Editing a minibinder against a nuclear transport factor 2 family protein

The target was a nuclear transport factor 2 family protein from Bacteroidota.

Target sequence: MKKILSILLLSVLTFSCSNQKPQGSAVVKDSDELSLNAKSLLKAYKDNDFSLWEELISEDCEFLINNNALDKKTTLELLKQDHALFGSLSISEDYAHTNYFNNGNIWTNHWFTNKSTGRFTGETNSVRVHTDLKWENGKVVIFQAYFDPSVTMKEATAMSEMSK

Starting binder sequence: MTVYERLMRARGGQALPYLMLFLFEFMEQGPSREAARELGRIFMSVYEELEADPENSEAIAERFKALVREFKAKYQ

Co-folded model of the target and the binder:
């Protein structure tokens, strides 16, 4: 004669902290101030006028340009030198949007085509470029860029080989 | 810090952007054709080797820094 004790299974009350925003969720905007500022930074670069970059880029901004991590000073020096290498620059297929993440992070994703004509090679090339900008307090604190650098490297080499 | 000093302090593939700035700075000085061509060959070789063998970026960079050091002694 064995008495089986019934174990009363307590209902697990799950208190949901559902007022917390899900990780990885974002509102995406493409006509907001920061998306327009990213496009204005690109136009400023094309026009060889870096006053807006001085205003909107944090002094401590980290630039991740392909495989290189650079500071603001070095990056601006290199971007200014693009105008010594190329006689014309034009931008097309220019799209940006900004993600306002639930955790408070704000990232602009930016895609464009840079068409350039080399001063030394005379060659015209189109390069598709992707950039990402992290914003804090209306300033860029991380600037990422991904593109084929071979056009610029070829032009720099031609400058050194063809200069008088 | 000079561009040359920034180049010599850079590690691995990070040397490439500073070598590019060094090239621009040198070309602004109006060098002889011979010197300009030699630096251009160093620059293009660094880029090509880093792209072909990124796992050896530290050794590649140290060898090219030695070449730039020799270049500077020869033409400056």
């Amino acid at each position: 004669m064995k008495k089986i004790l019934s174990i009363l299974l307590l209902s697990v009350l799950t208190f949901s902290c559902s007022n917390q925003k899900p990780q990885g969720s974002a509102v995406v905007k493409d006509s907001d101030e920061l998306s327009l500022n990213a496009k204005s930074l690109l136009k400023a670069y094309k026009d060889n006028d870096f006053s807006l970059w001085e205003e909107l880029i944090s002094e401590d901004c980290e630039f991740l340009i392909n495989n290189n991590a650079l500071d603001k000073k070095t990056t601006l020096e290199l971007l200014k030198q693009d105008h010594a290498l190329f006689g014309s620059l034009s931008i097309s297929e220019d799209y940006a949007h900004t993600n306002y993440f639930n955790n408070g992070n704000i990232w602009t994703n930016h895609w464009f085509t840079n068409k350039s004509t080399g001063r030394f090679t005379g060659e015209t090339n189109s390069v598709r470029v992707h950039t990402d900008l992290k914003w804090e307090n209306g300033k860029v604190v991380i600037f990422q860029a991904y593109f084929d650098p071979s056009v610029t490297m070829k032009e720099a080499t031609a400058m050194s080989e063809m200069s008088k | 810090m000079t561009v040359y000093e920034r180049l010599m302090r850079a590690r691995g593939g990070q040397a490439l952007p500073y070598l590019m700035l060094f090239l621009f700075e040198f070309m602004e000085q109006g060098p002889s054709r011979e010197a300009a061509r030699e630096l251009g060959r160093i620059f293009m070789s660094v880029y090509e080797e880093l792209e072909a063998d990124p796992e050896n970026s530290e050794a590649i960079a140290e060898r090219f820094k030695a070449l730039v050091r020799e270049f500077k002694a020869k033409y400056q």

Every structure and binding outcome described here was predicted by computer, and none was measured.

Round 1. We began on the binder's third helix, changing alanine 36 to leucine and arginine 37 to phenylalanine. Both original residues grazed the target's Ser160, and the arginine also brushed Glu161. After these edits, predicted affinity was far lower, and no reliable bound structure emerged. Two bulky, greasy side chains may have suited this polar patch poorly, though neither could be blamed alone.

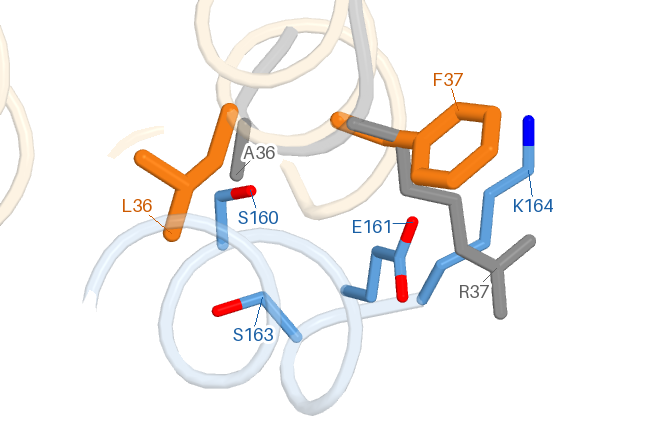
Alanine 36 to leucine and arginine 37 to phenylalanine near target Ser160 and Glu161, with old side chains gray, new ones orange and target residues blue. The close-ups each come from a single predicted structure, whose polar contacts are dashed; some don't hold up in repeat predictions, and the text doesn't count them.

Round 2. Back on the starting design, we changed alanine 36 to glycine, removing the methyl group from a residue that only skimmed target Ser160. It seemed that this left predicted affinity higher, and the variant became the running best. Gly36 still barely met Ser160, but binder Leu23 now packed against that serine. Losing the methyl perhaps let the helices settle closer to the target.

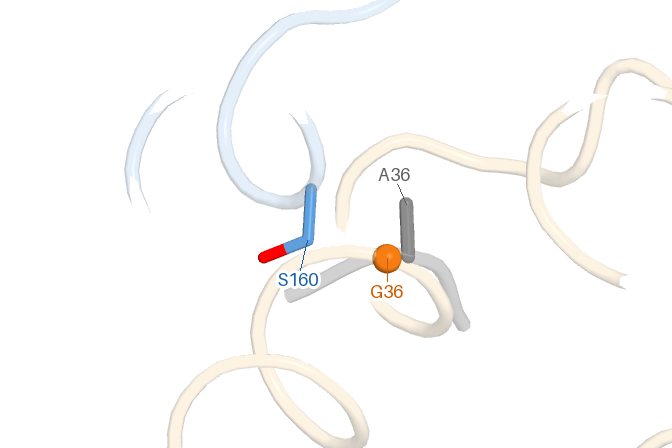
Alanine 36 to glycine, beside target Ser160.

Round 3. On the second helix, we changed glutamine 14 to lysine and leucine 16 to phenylalanine. The glutamine lay against target Asn68 and hydrogen-bonded to the backbone of Ala69, while the leucine just reached Met153. As a variant of the running best, this was predicted to be a much weaker binder. It had no dependable placement, so we could only suspect a lost hydrogen bond or crowding by the ring.

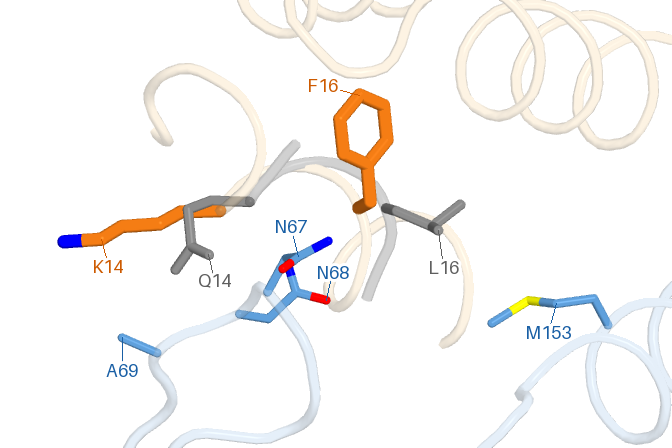
Glutamine 14 to lysine and leucine 16 to phenylalanine, laid onto the earlier design's pose near target Asn68, Ala69 and Met153.

Round 4. Next came arginine 33 to serine and tyrosine 47 to arginine, at either end of the third helix's contact face. The arginine hydrogen-bonded to target Ser163, and the tyrosine covered Pro149, Ser150 and Met153. After these edits, computed affinity fell sharply. Ser33 hardly reached Ser163, and Arg47 kept only Met153. A flexible, charged chain was probably a poor substitute for a flat ring, although the missing hydrogen bond could also have mattered.

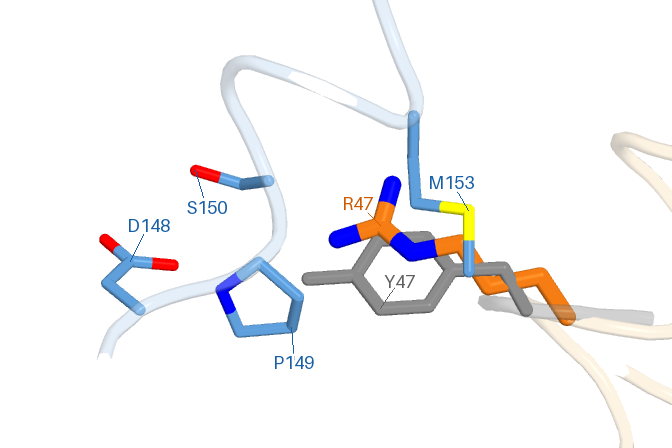
Tyrosine 47 to arginine, with target Pro149, Ser150 and Met153.

Round 5. We changed glutamine 14 to arginine and arginine 37 to glutamate. The glutamine touched target Asn68 and Ala69, and the arginine rested on Glu161. The pair appeared to leave predicted affinity far lower. Arg14 only grazed its partners, and binder Gly13 lost a backbone hydrogen bond to Asn68. Glu37 still lay against Glu161, putting two acids together. A loosened hold on the target's strand and charge repulsion were both plausible causes.

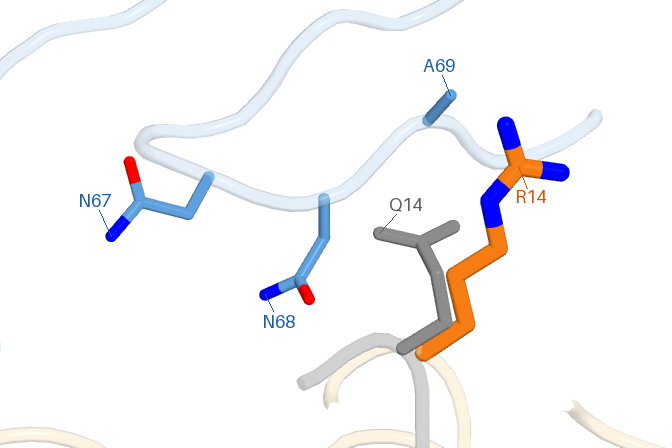
Glutamine 14 to arginine, near target Asn67, Asn68 and Ala69.

Round 6. Here we changed glutamine 14 to glutamate and phenylalanine 24 to tyrosine. The glutamine met the target's Asn68 and Ala69, while the phenylalanine, farther along the second helix, packed against Gln81, Leu85 and Met159. This variant of the running best was modelled as a weaker binder. Tyr24 kept all three partners, but Glu14 only leaned on Ala69, and the hydrogen bonds from binder positions 13 and 14 disappeared. Glutamate lacks glutamine's side-chain hydrogen-bond donor, which might explain the loss, though the tyrosine's hydroxyl could have contributed.

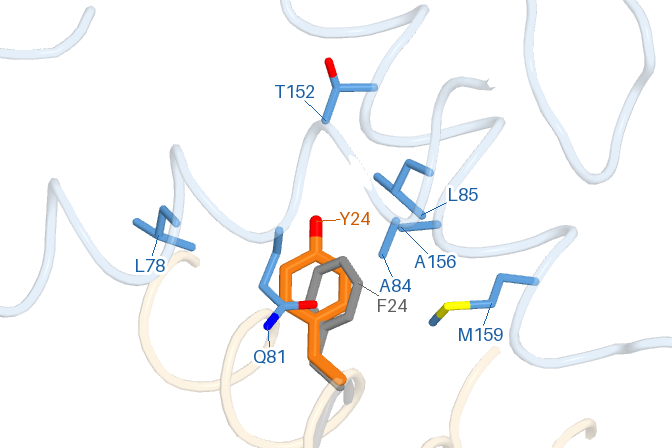
Phenylalanine 24 to tyrosine, among target Gln81, Leu85 and Met159.

Round 7. We changed phenylalanine 24 to histidine and methionine 27 to proline. The phenylalanine sat among target Gln81, Leu85 and Met159, and the methionine lay over Met159 and Ser160. After these edits, expected affinity was much lower, with no trustworthy model of the complex. Histidine brought polarity to a largely oily patch, and proline, lacking a backbone NH, may have distorted the helix.

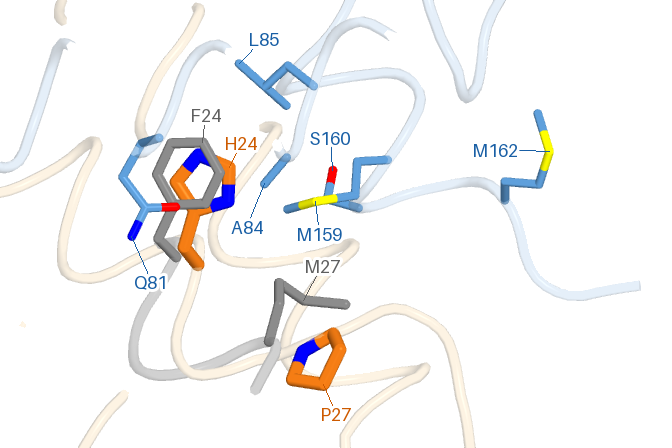
Phenylalanine 24 to histidine and methionine 27 to proline, near target Gln81, Leu85, Met159 and Ser160.

Round 8. One helical turn apart, we changed methionine 20 to arginine and phenylalanine 24 to isoleucine. The methionine touched target Leu78, and the phenylalanine touched Gln81, Leu85 and Met159. Together they seemed to leave predicted affinity higher, and both entered the running best. Arg20 packed on Leu78, hydrogen-bonded to its backbone and to Gln81, and formed a salt bridge with Asp82. Ile24 kept the ring's partners. Binder Leu21 gained packing and a backbone hydrogen bond with Gln81, while Tyr47 left Ser150. The gain could have come from the polar contacts, a better fit of the smaller isoleucine, or both.

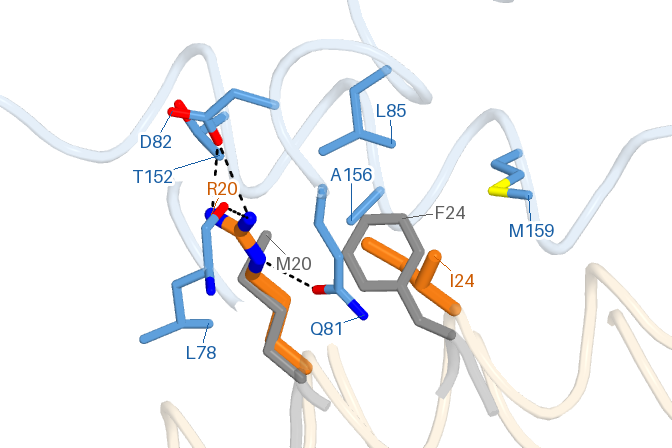
Methionine 20 to arginine and phenylalanine 24 to isoleucine, with target Leu78, Gln81, Asp82, Leu85 and Met159.

Round 9. We changed arginine 6 to phenylalanine and arginine 33 to leucine. Arg6, on the first helix, hydrogen-bonded to target Thr74 and paired with Glu77, despite the like charge of nearby Lys73. Arg33 rested on Ser163. Relative to the running best, this was predicted to be a far weaker binder, and its position on the target was uncertain. Neither new side chain could form hydrogen bonds or salt bridges, a likely handicap at these polar sites.

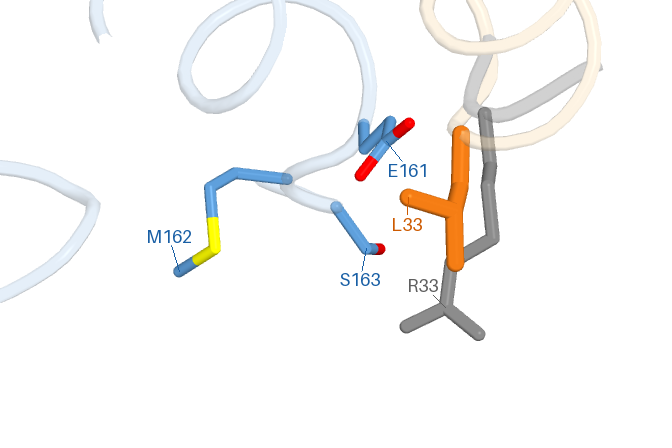
Arginine 33 to leucine, laid onto the earlier design's pose near target Glu161, Met162 and Ser163.

Round 10. Next were leucine 21 to valine and arginine 33 to aspartate. The leucine spanned target Glu77, Leu78 and Gln81, and the arginine touched Ser163. After these edits, computed affinity dropped steeply. Val21 kept the backbone hydrogen bond to Gln81 but no longer packed there, and Asp33 shifted to Lys164. Binder Arg20 touched Thr152 and lost its hydrogen bond to Gln81, while binder Glu25 approached the similarly charged Glu77. The shorter valine may have let the helix shift unfavorably.

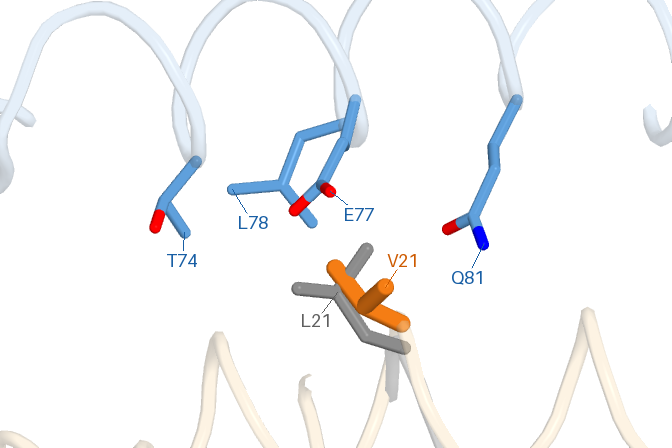
Leucine 21 to valine, beside target Glu77, Leu78 and Gln81.

Round 11. We made a single edit, methionine 27 to threonine, where the second helix covered target Met159 and Ser160. It seemed to leave predicted affinity much lower. Thr27 kept both partners, and a few contacts appeared elsewhere, including a backbone hydrogen bond from binder Gly36 to Ser160, but binder Leu21 lost its hold on Gln81. The contacts did not fully explain so large a fall. Short, branched threonine probably filled the space and supported the helix less well.

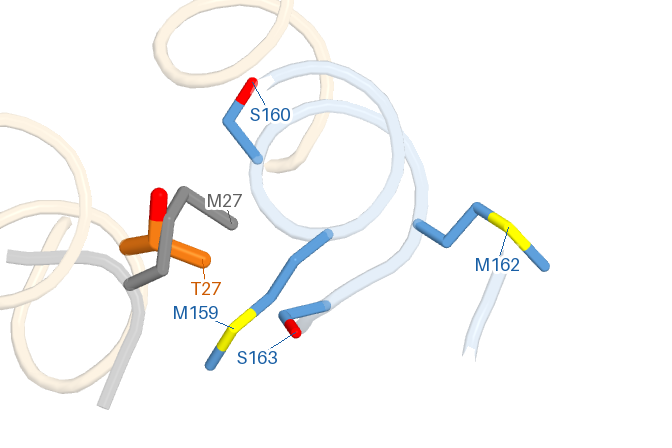
Methionine 27 to threonine, with target Met159 and Ser160.

Round 12. We changed proline 17 to tyrosine and arginine 33 to glutamate. The proline, in the second helix, touched target Asn68 and Leu70, and the arginine lay on Ser163. This variant was modelled as a stronger binder and replaced the running best. Tyr17 kept the proline's partners, added Ile65, Leu78 and Met153, and hydrogen-bonded to Asn66. Glu33 hydrogen-bonded to Ser163. Binder Tyr18 gained a hydrogen bond to Thr74 and Tyr47 regained Ser150, although Gly13 and Gln14 lost their links to Asn67 and Asn68. The ring plausibly filled a hydrophobic hollow, but the edits shared the credit.

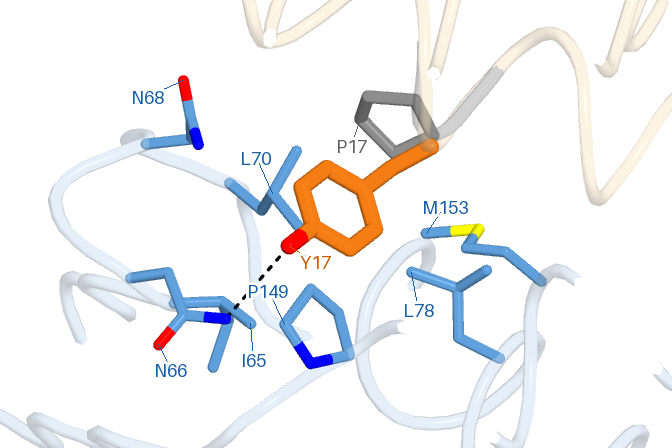
Proline 17 to tyrosine, among target Ile65, Asn66, Asn68, Leu70, Leu78 and Met153.

Round 13. We then changed tyrosine 17 to glutamate and glutamate 33 to leucine. The tyrosine occupied the target's hollow between Ile65 and Met153, and the glutamate hydrogen-bonded to Ser163. After these edits, expected affinity was far lower. Glu17 hydrogen-bonded to Asn68 and still touched Leu70 and Leu78, but lost Ile65, Asn66 and Met153. Leu33 merely brushed Glu161 and Met162. A charge among oily residues and a greasy group at a polar edge both looked like mismatches.

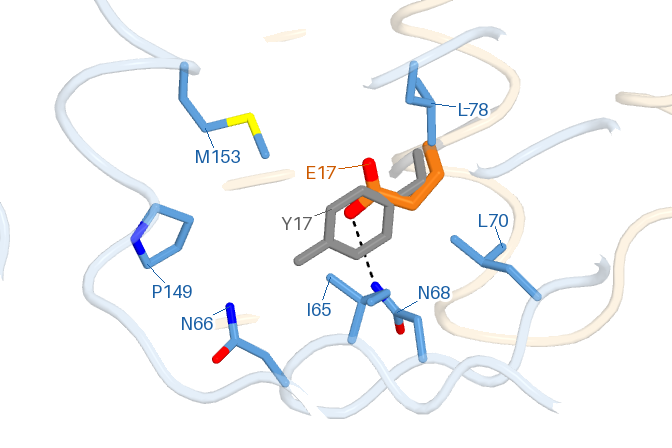
Tyrosine 17 to glutamate, with target Ile65, Asn68, Leu70, Leu78 and Met153.

Round 14. We changed glycine 13 to glutamine and leucine 21 to isoleucine. The glycine barely met target Asn68, while the leucine packed on Glu77, Leu78 and Gln81. These edits appeared to leave computed affinity much lower. Gln13 gained nothing, and Ile21 lost Glu77. Binder Glu25 again neared that acid, and binder Tyr18 lost its hydrogen bond to Thr74. Like valine, isoleucine branches next to the backbone, so shape may have mattered at 21, though neither was tested alone.

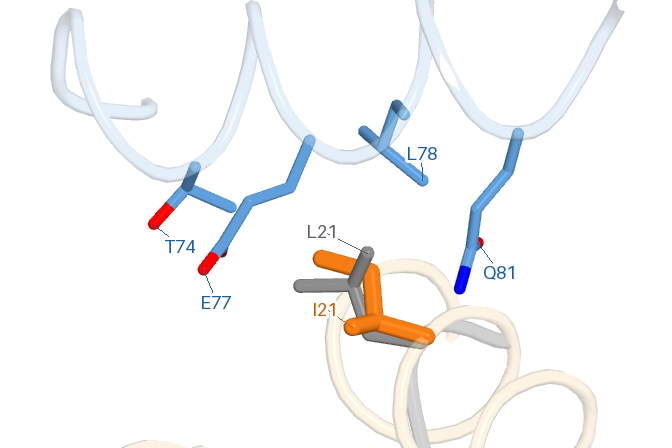
Leucine 21 to isoleucine, beside target Thr74, Glu77, Leu78 and Gln81.

Round 15. We changed arginine 20 to leucine. The arginine packed on target Leu78, hydrogen-bonded to its backbone and paired with Asp82. As a variant of the running best, this was predicted to bind about equally well, so we kept the arginine. Leu20 packed on Leu78 and Met153. Binder Gln14 gained a backbone hydrogen bond to Asn68, while Tyr18 lost its bond to Thr74 and Leu21 let go of Gln81. Hydrophobic packing apparently made up for the salt bridge.

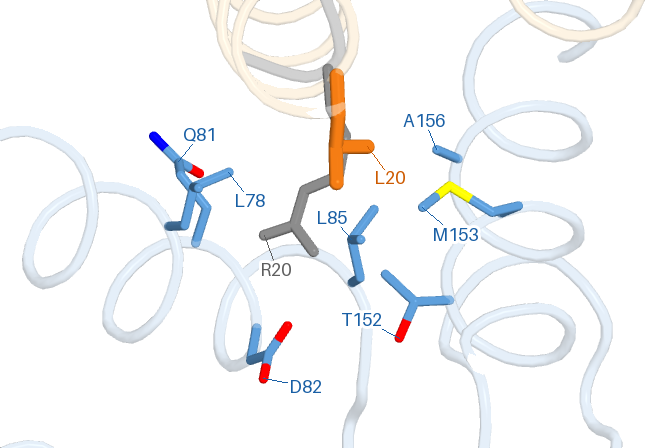
Arginine 20 to leucine, with target Leu78, Asp82 and Met153.

Round 16. On the third helix, we changed glycine 36 to glutamate and phenylalanine 43 to glutamate. The glycine skimmed target Ser160, and the phenylalanine rested on Met153 and Ala156. After these edits, predicted affinity was far lower, and no credible complex formed. Position 36 may have lacked room, and a charge at 43 would have been costly to bury.

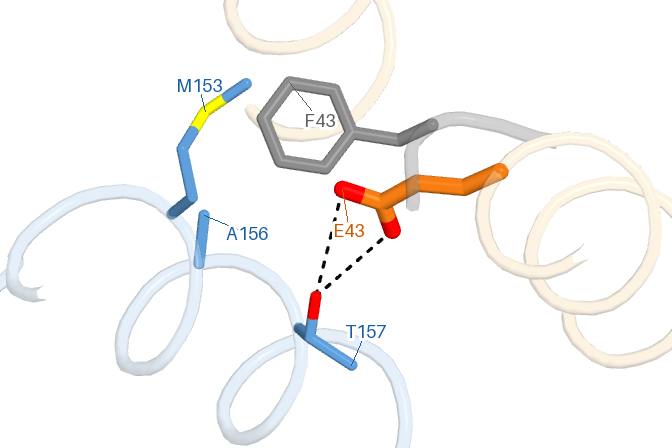
Phenylalanine 43 to glutamate, near target Met153, Ala156 and Thr157.

The best design overall came from round 12 and carried Tyr17, Arg20, Ile24, Glu33 and Gly36. Its interface was modelled with confidence, and it was predicted to bind far better than the starting design.

Final binder sequence: MTVYERLMRARGGQALYYLRLFLIEFMEQGPSEEAGRELGRIFMSVYEELEADPENSEAIAERFKALVREFKAKYQ

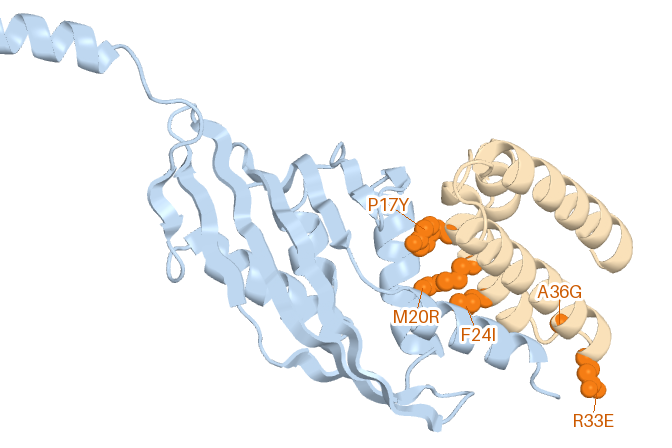
The final complex, with the target pale blue, the binder pale orange and side chains that differ from the start as orange spheres.

So what did this target want? The predictions favored a largely hydrophobic center, carried by the binder's second helix. They favored a large aromatic at 17, reaching the target's Ile65, Leu70, Leu78 and Met153, with a hydroxyl for Asn66. Along the same helix, they favored leucine at 21 over Leu78, a nonpolar residue such as isoleucine at 24 against Leu85 and Met159, and a long methionine at 27. Position 20 accepted arginine or leucine, so the salt bridge to target Asp82 was dispensable. On the third helix, they favored glycine at 36 beside target Ser160, and rings at 43 and 47 over Met153.

At the edges, the predictions favored polar partners: binder Arg6 for target Thr74 and Glu77, binder Gln14 for the backbone of Ala69, and binder Glu33 for Ser163. They disfavored charges at 14, 17, 43 and 47, valine or isoleucine at 21, threonine or proline at 27, bulk at 36, and greasy replacements at 6, 33 and 37. Most of this evidence came from paired edits, so the firmest lessons were those tested singly, at positions 20, 27 and 36.